The target was the ribonuclease P protein component of Desulfotalea psychrophila.

Target sequence: MERYRLPKTAFVRKGWEYDAVYRGGRRLHGVGFTIIYLLNSTENNRLGISVHRKLRGAVKRNRIKRIIRECFRLHRDIFPQKADIVFAVRPGFALSSPEQIRQAVGSLCGTPCGVCNEKA

Starting minibinder sequence: HKFLSKEQLVKVFRELFEEFDLDFEDFLEYMFDDFYEVYQKSSSLEEAVDKFIEEYGNALKYEYDMDDEMLEEFKQALKRYLKKMAAQ

Predicted starting complex, target first:
Amino acid sequence: MERYRLPKTAFVRKGWEYDAVYRGGRRLHGVGFTIIYLLNSTENNRLGISVHRKLRGAVKRNRIKRIIRECFRLHRDIFPQKADIVFAVRPGFALSSPEQIRQAVGSLCGTPCGVCNEKA
Amino acid sequence: HKFLSKEQLVKVFRELFEEFDLDFEDFLEYMFDDFYEVYQKSSSLEEAVDKFIEEYGNALKYEYDMDDEMLEEFKQALKRYLKKMAAQ
Repeated sequence: MERYRLPKTAFVRKGWEYDAVYRGGRRLHGVGFTIIYLLNSTENNRLGISVHRKLRGAVKRNRIKRIIRECFRLHRDIFPQKADIVFAVRPGFALSSPEQIRQAVGSLCGTPCGVCNEKA
Repeated sequence: HKFLSKEQLVKVFRELFEEFDLDFEDFLEYMFDDFYEVYQKSSSLEEAVDKFIEEYGNALKYEYDMDDEMLEEFKQALKRYLKKMAAQ
């Protein structure tokens, strides 16, 4: 399958958009990260990334953001659909490649317990 | 008013992000154009900063895990760096 560059509109960019996701979004908790998502009224999902300040060093923080964005670009379909998404990275985050991100996110979004999905 | 070039603005943000230990290369790739768009529509450096923080300040807080105090410090530092660059 051919991968395309994501347009700027594939990302959460405005302050009020982040606020909406944090206030009303559902949480899926991984090891060292949380997926927060809020259904939007469009056909497309959008990604925002928050990296906790305790993850120190601009180079490290940039690498984390880059691999998350790469995963989203390559595997957009495993993330919550029709939603604004914030990928919140916390201390303890140990994933180091887009493929590791894909597997971790796929486990949370692709195989949530049936009860959690129905209550959502 | 004397308008700063895109290159001058990039230098301002590079220094600012270094002071705050924030990821400048990420900002340059994903958000600098948002600032530049606001800047081009503004009549002063102060207006540009005020409008940018009004529209994008909470995004900065979430992306860089700032509280209100740190965001205000960032805003005031941005104004100082822009004024310093404009005086050169």

Nothing was measured in the laboratory; all structures and effects on binding were a model's predictions.

## Variant 1: Met31→Gly

Met31→Gly, in the binder's second helix, made the design far more likely to bind, by the model. Methionine had only grazed target Arg13, and glycine made no lasting contact, but binder Glu29 gained a salt bridge to target Arg5. Removing the side chain may have let the helix settle better against the target. This variant became the current lead.

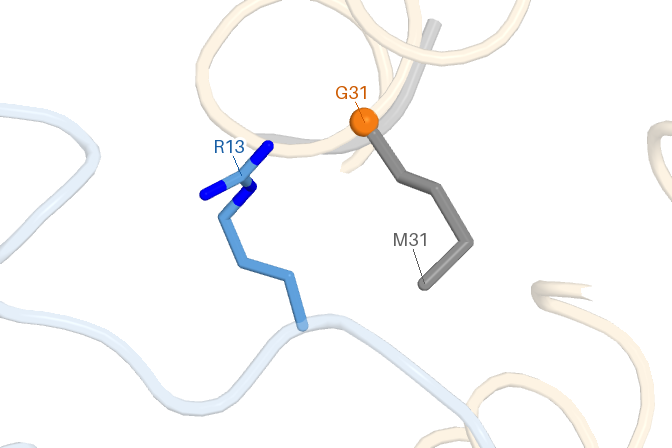
Met31→Gly beside target Arg13, with the old side chain in gray, the new residue in orange and the target in blue. These views use one predicted model apiece and draw its polar contacts as dashes; the discussion ignores those that don't recur across predictions.

## Variant 2: Glu63→Gln, Met70→Glu

With Glu63→Gln in helix 3 and Met70→Glu in helix 4, the model judged binding more likely. Gln63 kept the glutamate's hydrogen bond and packing with target Tyr18. Glu70 formed a salt bridge to target Arg53 where methionine had made no lasting contact, and binder Asp21 paired with target Arg61. The added charge pairing was a plausible cause, although neither substitution was tested alone. Both were carried forward.

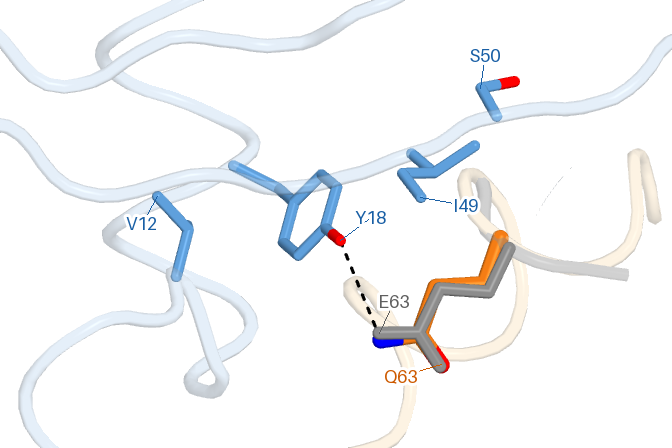
Glu63→Gln among target Val12, Tyr18, Ile49 and Ser50.

## Variant 3: Lys41→Arg, Asn58→Ser, Glu72→Ala

Combining Lys41→Arg, Asn58→Ser and Glu72→Ala left the predicted chance of binding about the same. Binder positions 41 and 72, in helices 2 and 4, stayed out of the interface. In helix 3, the smaller Ser58 stopped packing against target Asp19 but kept the hydrogen bond to it and added another to the backbone of target Gly15, perhaps an even trade. The current lead stood.

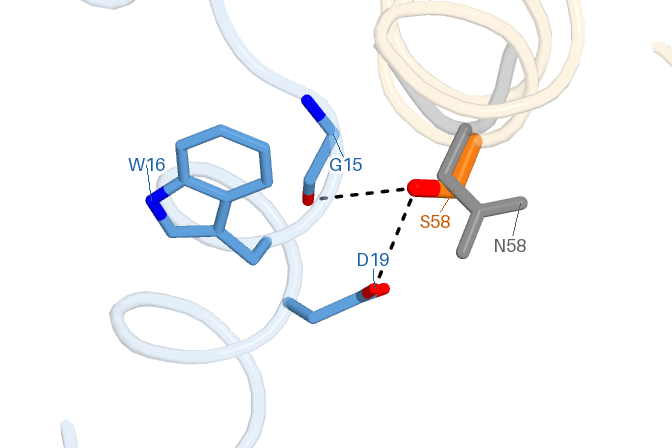
Asn58→Ser with target Gly15, Trp16 and Asp19.

## Variant 4: Asp26→Gln, Glu70→Asp

The variant carrying Asp26→Gln and Glu70→Asp was far less likely to bind than the current lead, by the model. In helix 2, Asp26 had formed salt bridges with target Lys65 and Arg69, whereas neutral glutamine offered only hydrogen bonds and packing. Asp70 still reached target Arg53, but binder Asp34 lost its bridge to target Lys8. The missing charge at position 26 was the likelier culprit, though unproven, and both substitutions were dropped.

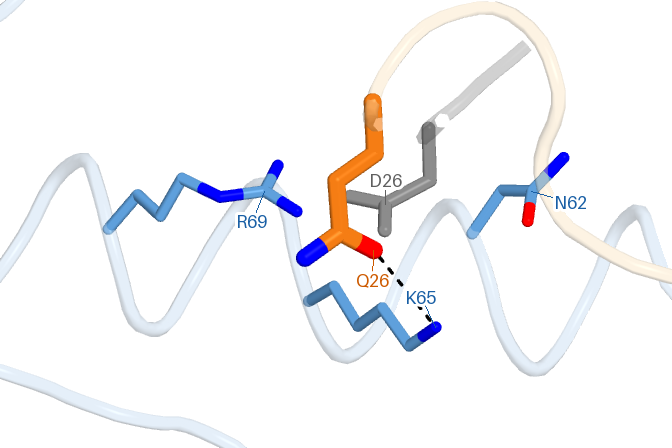
Asp26→Gln facing target Asn62, Lys65 and Arg69.

## Variant 5: Tyr56→Trp

Tyr56→Trp, in helix 3, made binding neither more nor less likely in the model. Tryptophan lay against target Arg13 and Lys14 as tyrosine had, suggesting that either ring suited these long side chains. Elsewhere, the binder gained contacts with target Arg53 and lost some with Gly15 and Tyr18. The current lead kept its tyrosine.

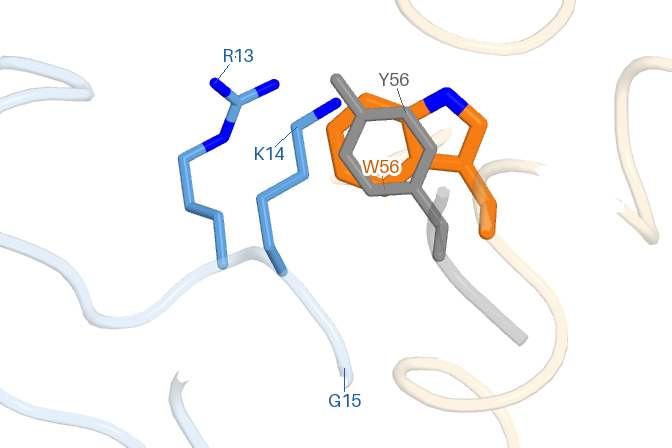
Tyr56→Trp alongside target Arg13, Lys14 and Gly15.

## Variant 6: Lys41→Arg

On its own, Lys41→Arg left the modelled likelihood of binding essentially unchanged. Both residues were positively charged, and neither engaged the target from this spot in helix 2. A salt bridge appeared between binder Glu37 and target Lys8 without evident benefit, and the substitution was not kept.

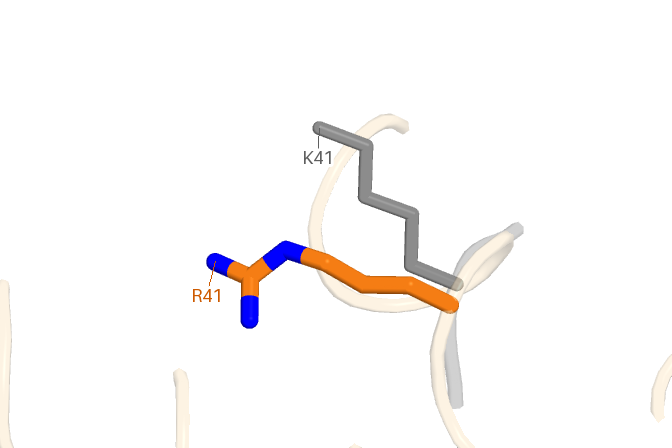
Lys41→Arg, with no target residue near enough to draw.

## Variant 7: Tyr56→Glu

After Tyr56→Glu, the model found the design much less likely to bind. Glutamate formed a salt bridge with target Lys14 but gave up the ring's packing against Arg13 and Lys14. Its binder neighbor Glu55 lost its own bridge to Lys14 and its backbone hydrogen bond to target Gly15. Since tryptophan had been tolerated, this position seemed to need a broad packing surface more than a complementary charge. Tyr56 stayed.

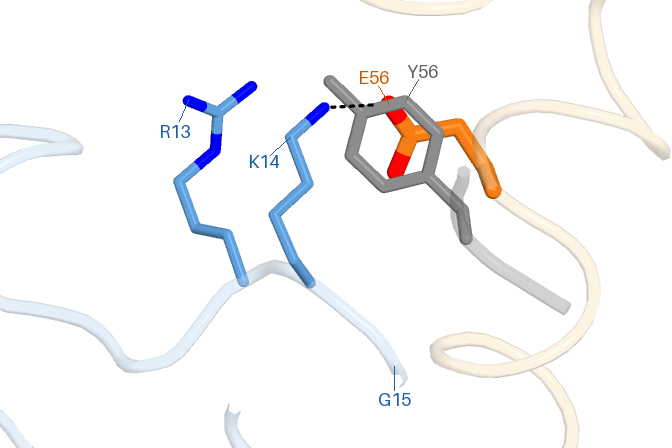
Tyr56→Glu alongside target Arg13, Lys14 and Gly15.

## Variant 8: Phe3→Leu

Phe3→Leu, in the binder's opening loop, gave a variant about as likely to bind as the current lead, by the model. Neither hydrophobic side chain held a contact with the target. New contacts elsewhere, including binder Asp23 against target Arg61, brought no clear advantage, and Phe3 remained.

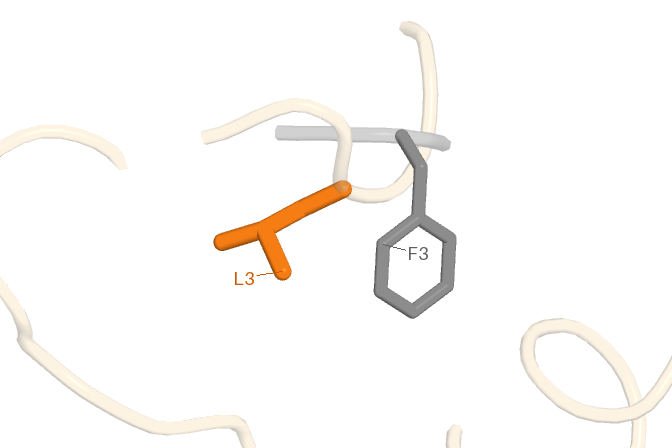
Phe3→Leu, with no target residue in drawing range.

## Variant 9: Asn58→Ser

Tested alone, Asn58→Ser made no real difference to the predicted chance of binding. Serine preserved the packing against target Gly15 and the hydrogen bond to target Asp19, while losing the packing against Asp19. A small polar side chain apparently sufficed here, but the current lead retained asparagine.

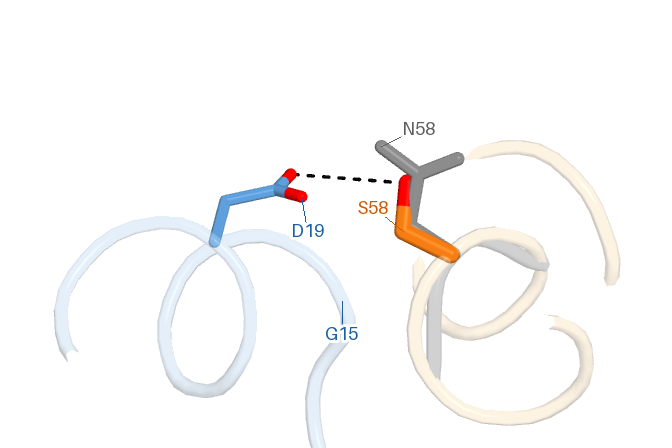
Asn58→Ser next to target Gly15 and Asp19.

## Variant 10: Tyr30→Trp, Tyr56→Trp, Asp65→Gln

Together, Tyr30→Trp, Tyr56→Trp and Asp65→Gln made binding far less likely in the model. Trp30, in helix 2, still rested on target Phe11 and Arg69 and also reached Lys8 and Arg13, while Trp56 kept tyrosine's partners. In the loop after helix 3, Asp65 had held target Arg53 through packing and hydrogen bonds. Gln65 stayed against target His52 but left Arg53 for Ser50, Val51 and Val89.

Because Trp56 alone had been neutral, suspicion fell on the bulkier residue 30 or the rearranged loop contacts, though their effects could not be separated. None of the substitutions was adopted.

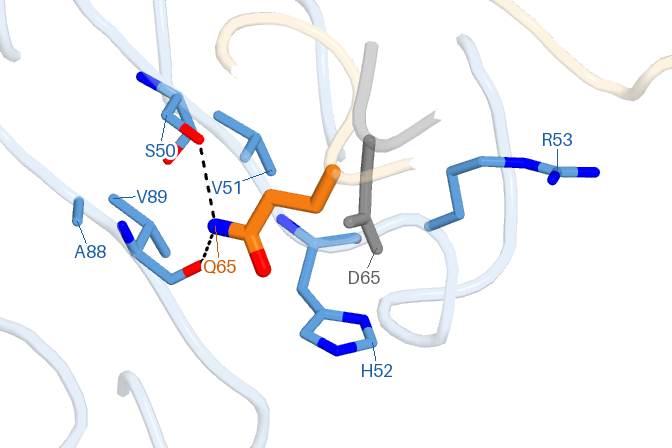
Asp65→Gln among target Ser50, Val51, His52, Arg53 and Val89.

## Variant 11: Glu25→Thr, Gln63→Ser

The pair Glu25→Thr and Gln63→Ser left the design less likely to bind, by the model. Glu25, in helix 2, had merely brushed target Asn62, and threonine found no stable partner. Ser63 kept the hydrogen bond to target Tyr18 and gained a backbone one to target Lys65, but no longer packed against Tyr18. Binder Asp26 also lost its salt bridge to Lys65. Either loss could have mattered, and the variant was set aside.

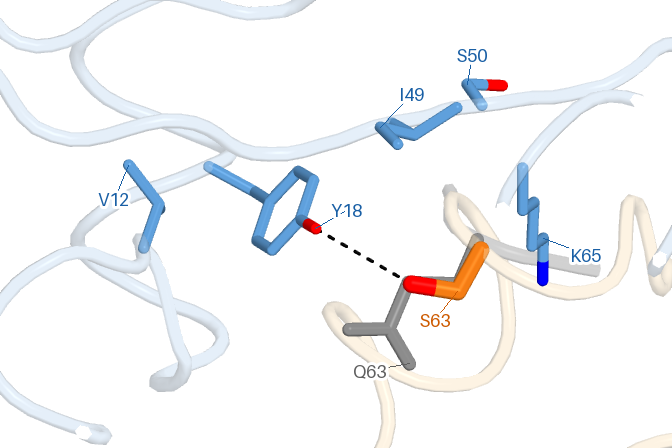
Gln63→Ser with target Val12, Tyr18, Ile49, Ser50 and Lys65.

## Variant 12: Asn58→Ser, Met66→Leu

With Asn58→Ser and Met66→Leu, the modelled likelihood of binding stayed level with that of the current lead. Ser58 again touched target Gly15 and hydrogen-bonded to Asp19. In the loop after helix 3, leucine only skimmed target Arg53, as methionine had, so little changed chemically at either site. Neither substitution was retained.

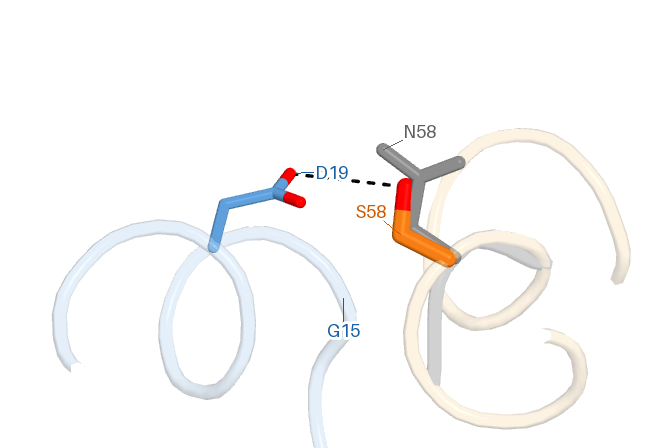
Asn58→Ser beside target Gly15 and Asp19.

## Variant 13: Asp26→Glu, Gln63→Glu

Asp26→Glu, combined with the reversion Gln63→Glu, sharply lowered the predicted likelihood of binding. Glu26 kept the salt bridge to target Lys65 but lost the one to Arg69, along with the backbone hydrogen bond to Asn62. Glu63 met target Tyr18 just as glutamine had, while binder Asp21 let go of target Arg61.

Taken with variant 4, this suggested that position 26 needed aspartate's short reach as well as its charge, although the restored charge at position 63 may have contributed. The current lead was unchanged.

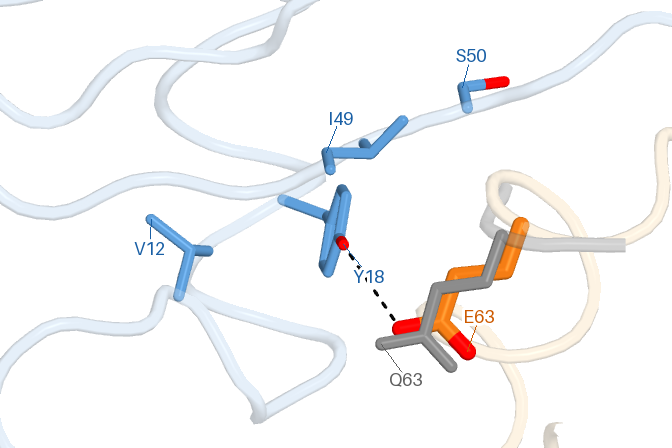
Gln63→Glu among target Val12, Tyr18, Ile49 and Ser50.

## Variant 14: Asp21→Leu, Glu29→Tyr

A design with Asp21→Leu and Glu29→Tyr was much less likely to bind, according to the model. In the loop before helix 2, Asp21 had made a salt bridge and a backbone hydrogen bond to target Arg61; leucine only grazed target Arg56. Tyr29 packed against and hydrogen-bonded to target Arg5, which Glu29 scarcely reached in the current lead. Stripping acidic groups from opposite so basic a surface probably outweighed that gain. Both substitutions were discarded.

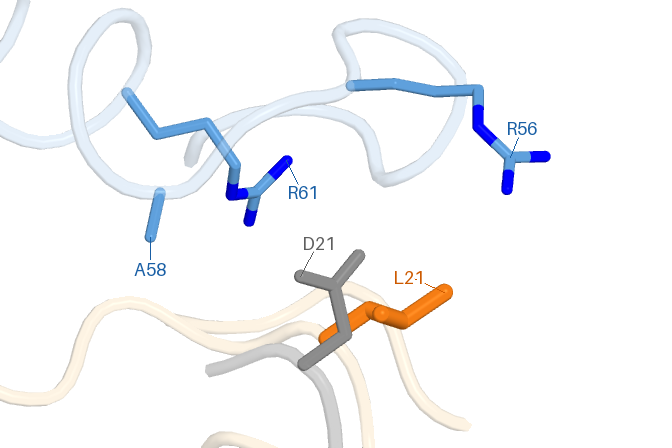
Asp21→Leu near target Arg56, Ala58 and Arg61.

## Variant 15: Lys6→Glu, Ser43→Lys, Asp67→Ser

Lys6→Glu in helix 1, with Ser43→Lys and Asp67→Ser in loops, made the design more likely to bind, by the model. None of these binder positions had a lasting target contact before or after, so the contacts did not explain the gain. All three substitutions entered the current lead.

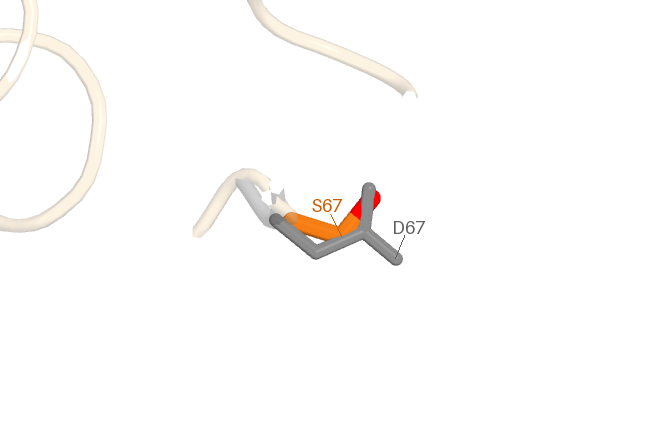
Asp67→Ser, with no target residue close enough to show.

## Variant 16: Gly31→Asn, Lys51→Leu, Asn58→Ser

Introducing Gly31→Asn, Lys51→Leu and Asn58→Ser reduced the predicted chance of binding. Asn31 just brushed target Lys8, position 51 in helix 3 stayed off the interface, and Ser58 still met target Gly15 and Asp19. The salt bridge to target Lys8 passed from binder Asp34 to Asp33. A cost for restoring a side chain at position 31 would fit variant 1, but Leu51 could not be excluded. The variant was not taken forward.

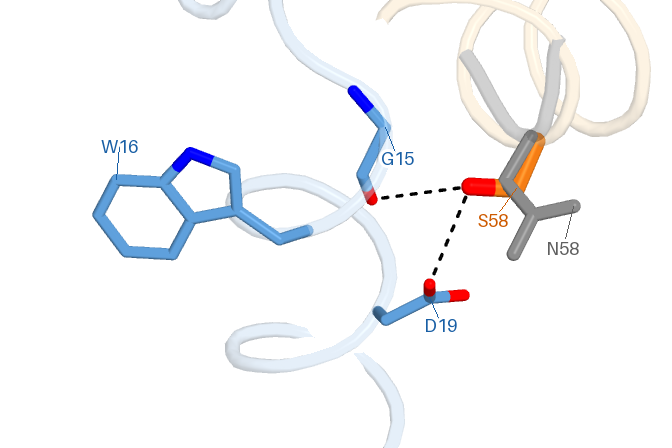
Asn58→Ser near target Gly15, Trp16 and Asp19.

## Variant 17: Asn58→Ser

Made alone in the current lead, Asn58→Ser again left binding about equally likely in the model. Serine lost the packing against target Asp19 but kept the hydrogen bond to it and the contact with Gly15, which pointed to the other substitutions as the source of variant 16's decline. Asn58 stayed.

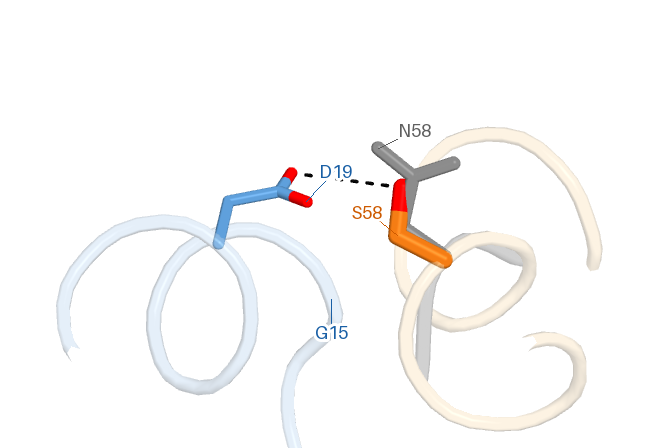
Asn58→Ser facing target Gly15 and Asp19.

## What this target wanted from a binder

The best design was variant 15, carrying Lys6→Glu, Met31→Gly, Ser43→Lys, Glu63→Gln, Asp67→Ser and Met70→Glu. By the model, it was far more likely to bind than the starting design, and its interface was predicted with confidence.

Final sequence: HKFLSEEQLVKVFRELFEEFDLDFEDFLEYGFDDFYEVYQKSKSLEEAVDKFIEEYGNALKYQYDMSDEELEEFKQALKRYLKKMAAQ

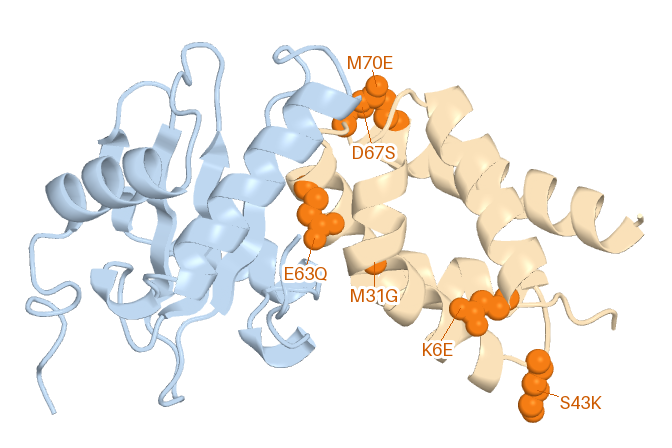
The final complex, with the target in pale blue, the binder in pale orange and the side chains that differ from the start as orange spheres.

The predictions favored acidic binder residues opposite the target's basic ones: Asp21 and Asp23 near Arg61, Asp26 bridging Lys65 and Arg69, Glu29 at Arg5, Asp34 at Lys8 and Arg13, Glu37 at Lys8, Glu55 at Lys14, and Asp65 and Glu70 at Arg53.

Aromatic binder residues supplied packing, with Tyr30 on target Phe11 and Arg69, tyrosine or tryptophan at position 56 on target Arg13 and Lys14, and Tyr62 on target Tyr18, Asp19 and Tyr22. The predictions also favored glycine at binder position 31 and, less certainly, Gln63 against target Tyr18. Either asparagine or serine served at position 58 to hydrogen-bond with target Asp19.

The clearest things to avoid, by the model, were methionine at binder position 31 and glutamate in place of the ring at 56. Designs that neutralized or lengthened Asp26, removed the acids at 21 and 29, shortened Gln63, or combined Trp30 with Gln65 were also disfavored, although those substitutions were only tested alongside others.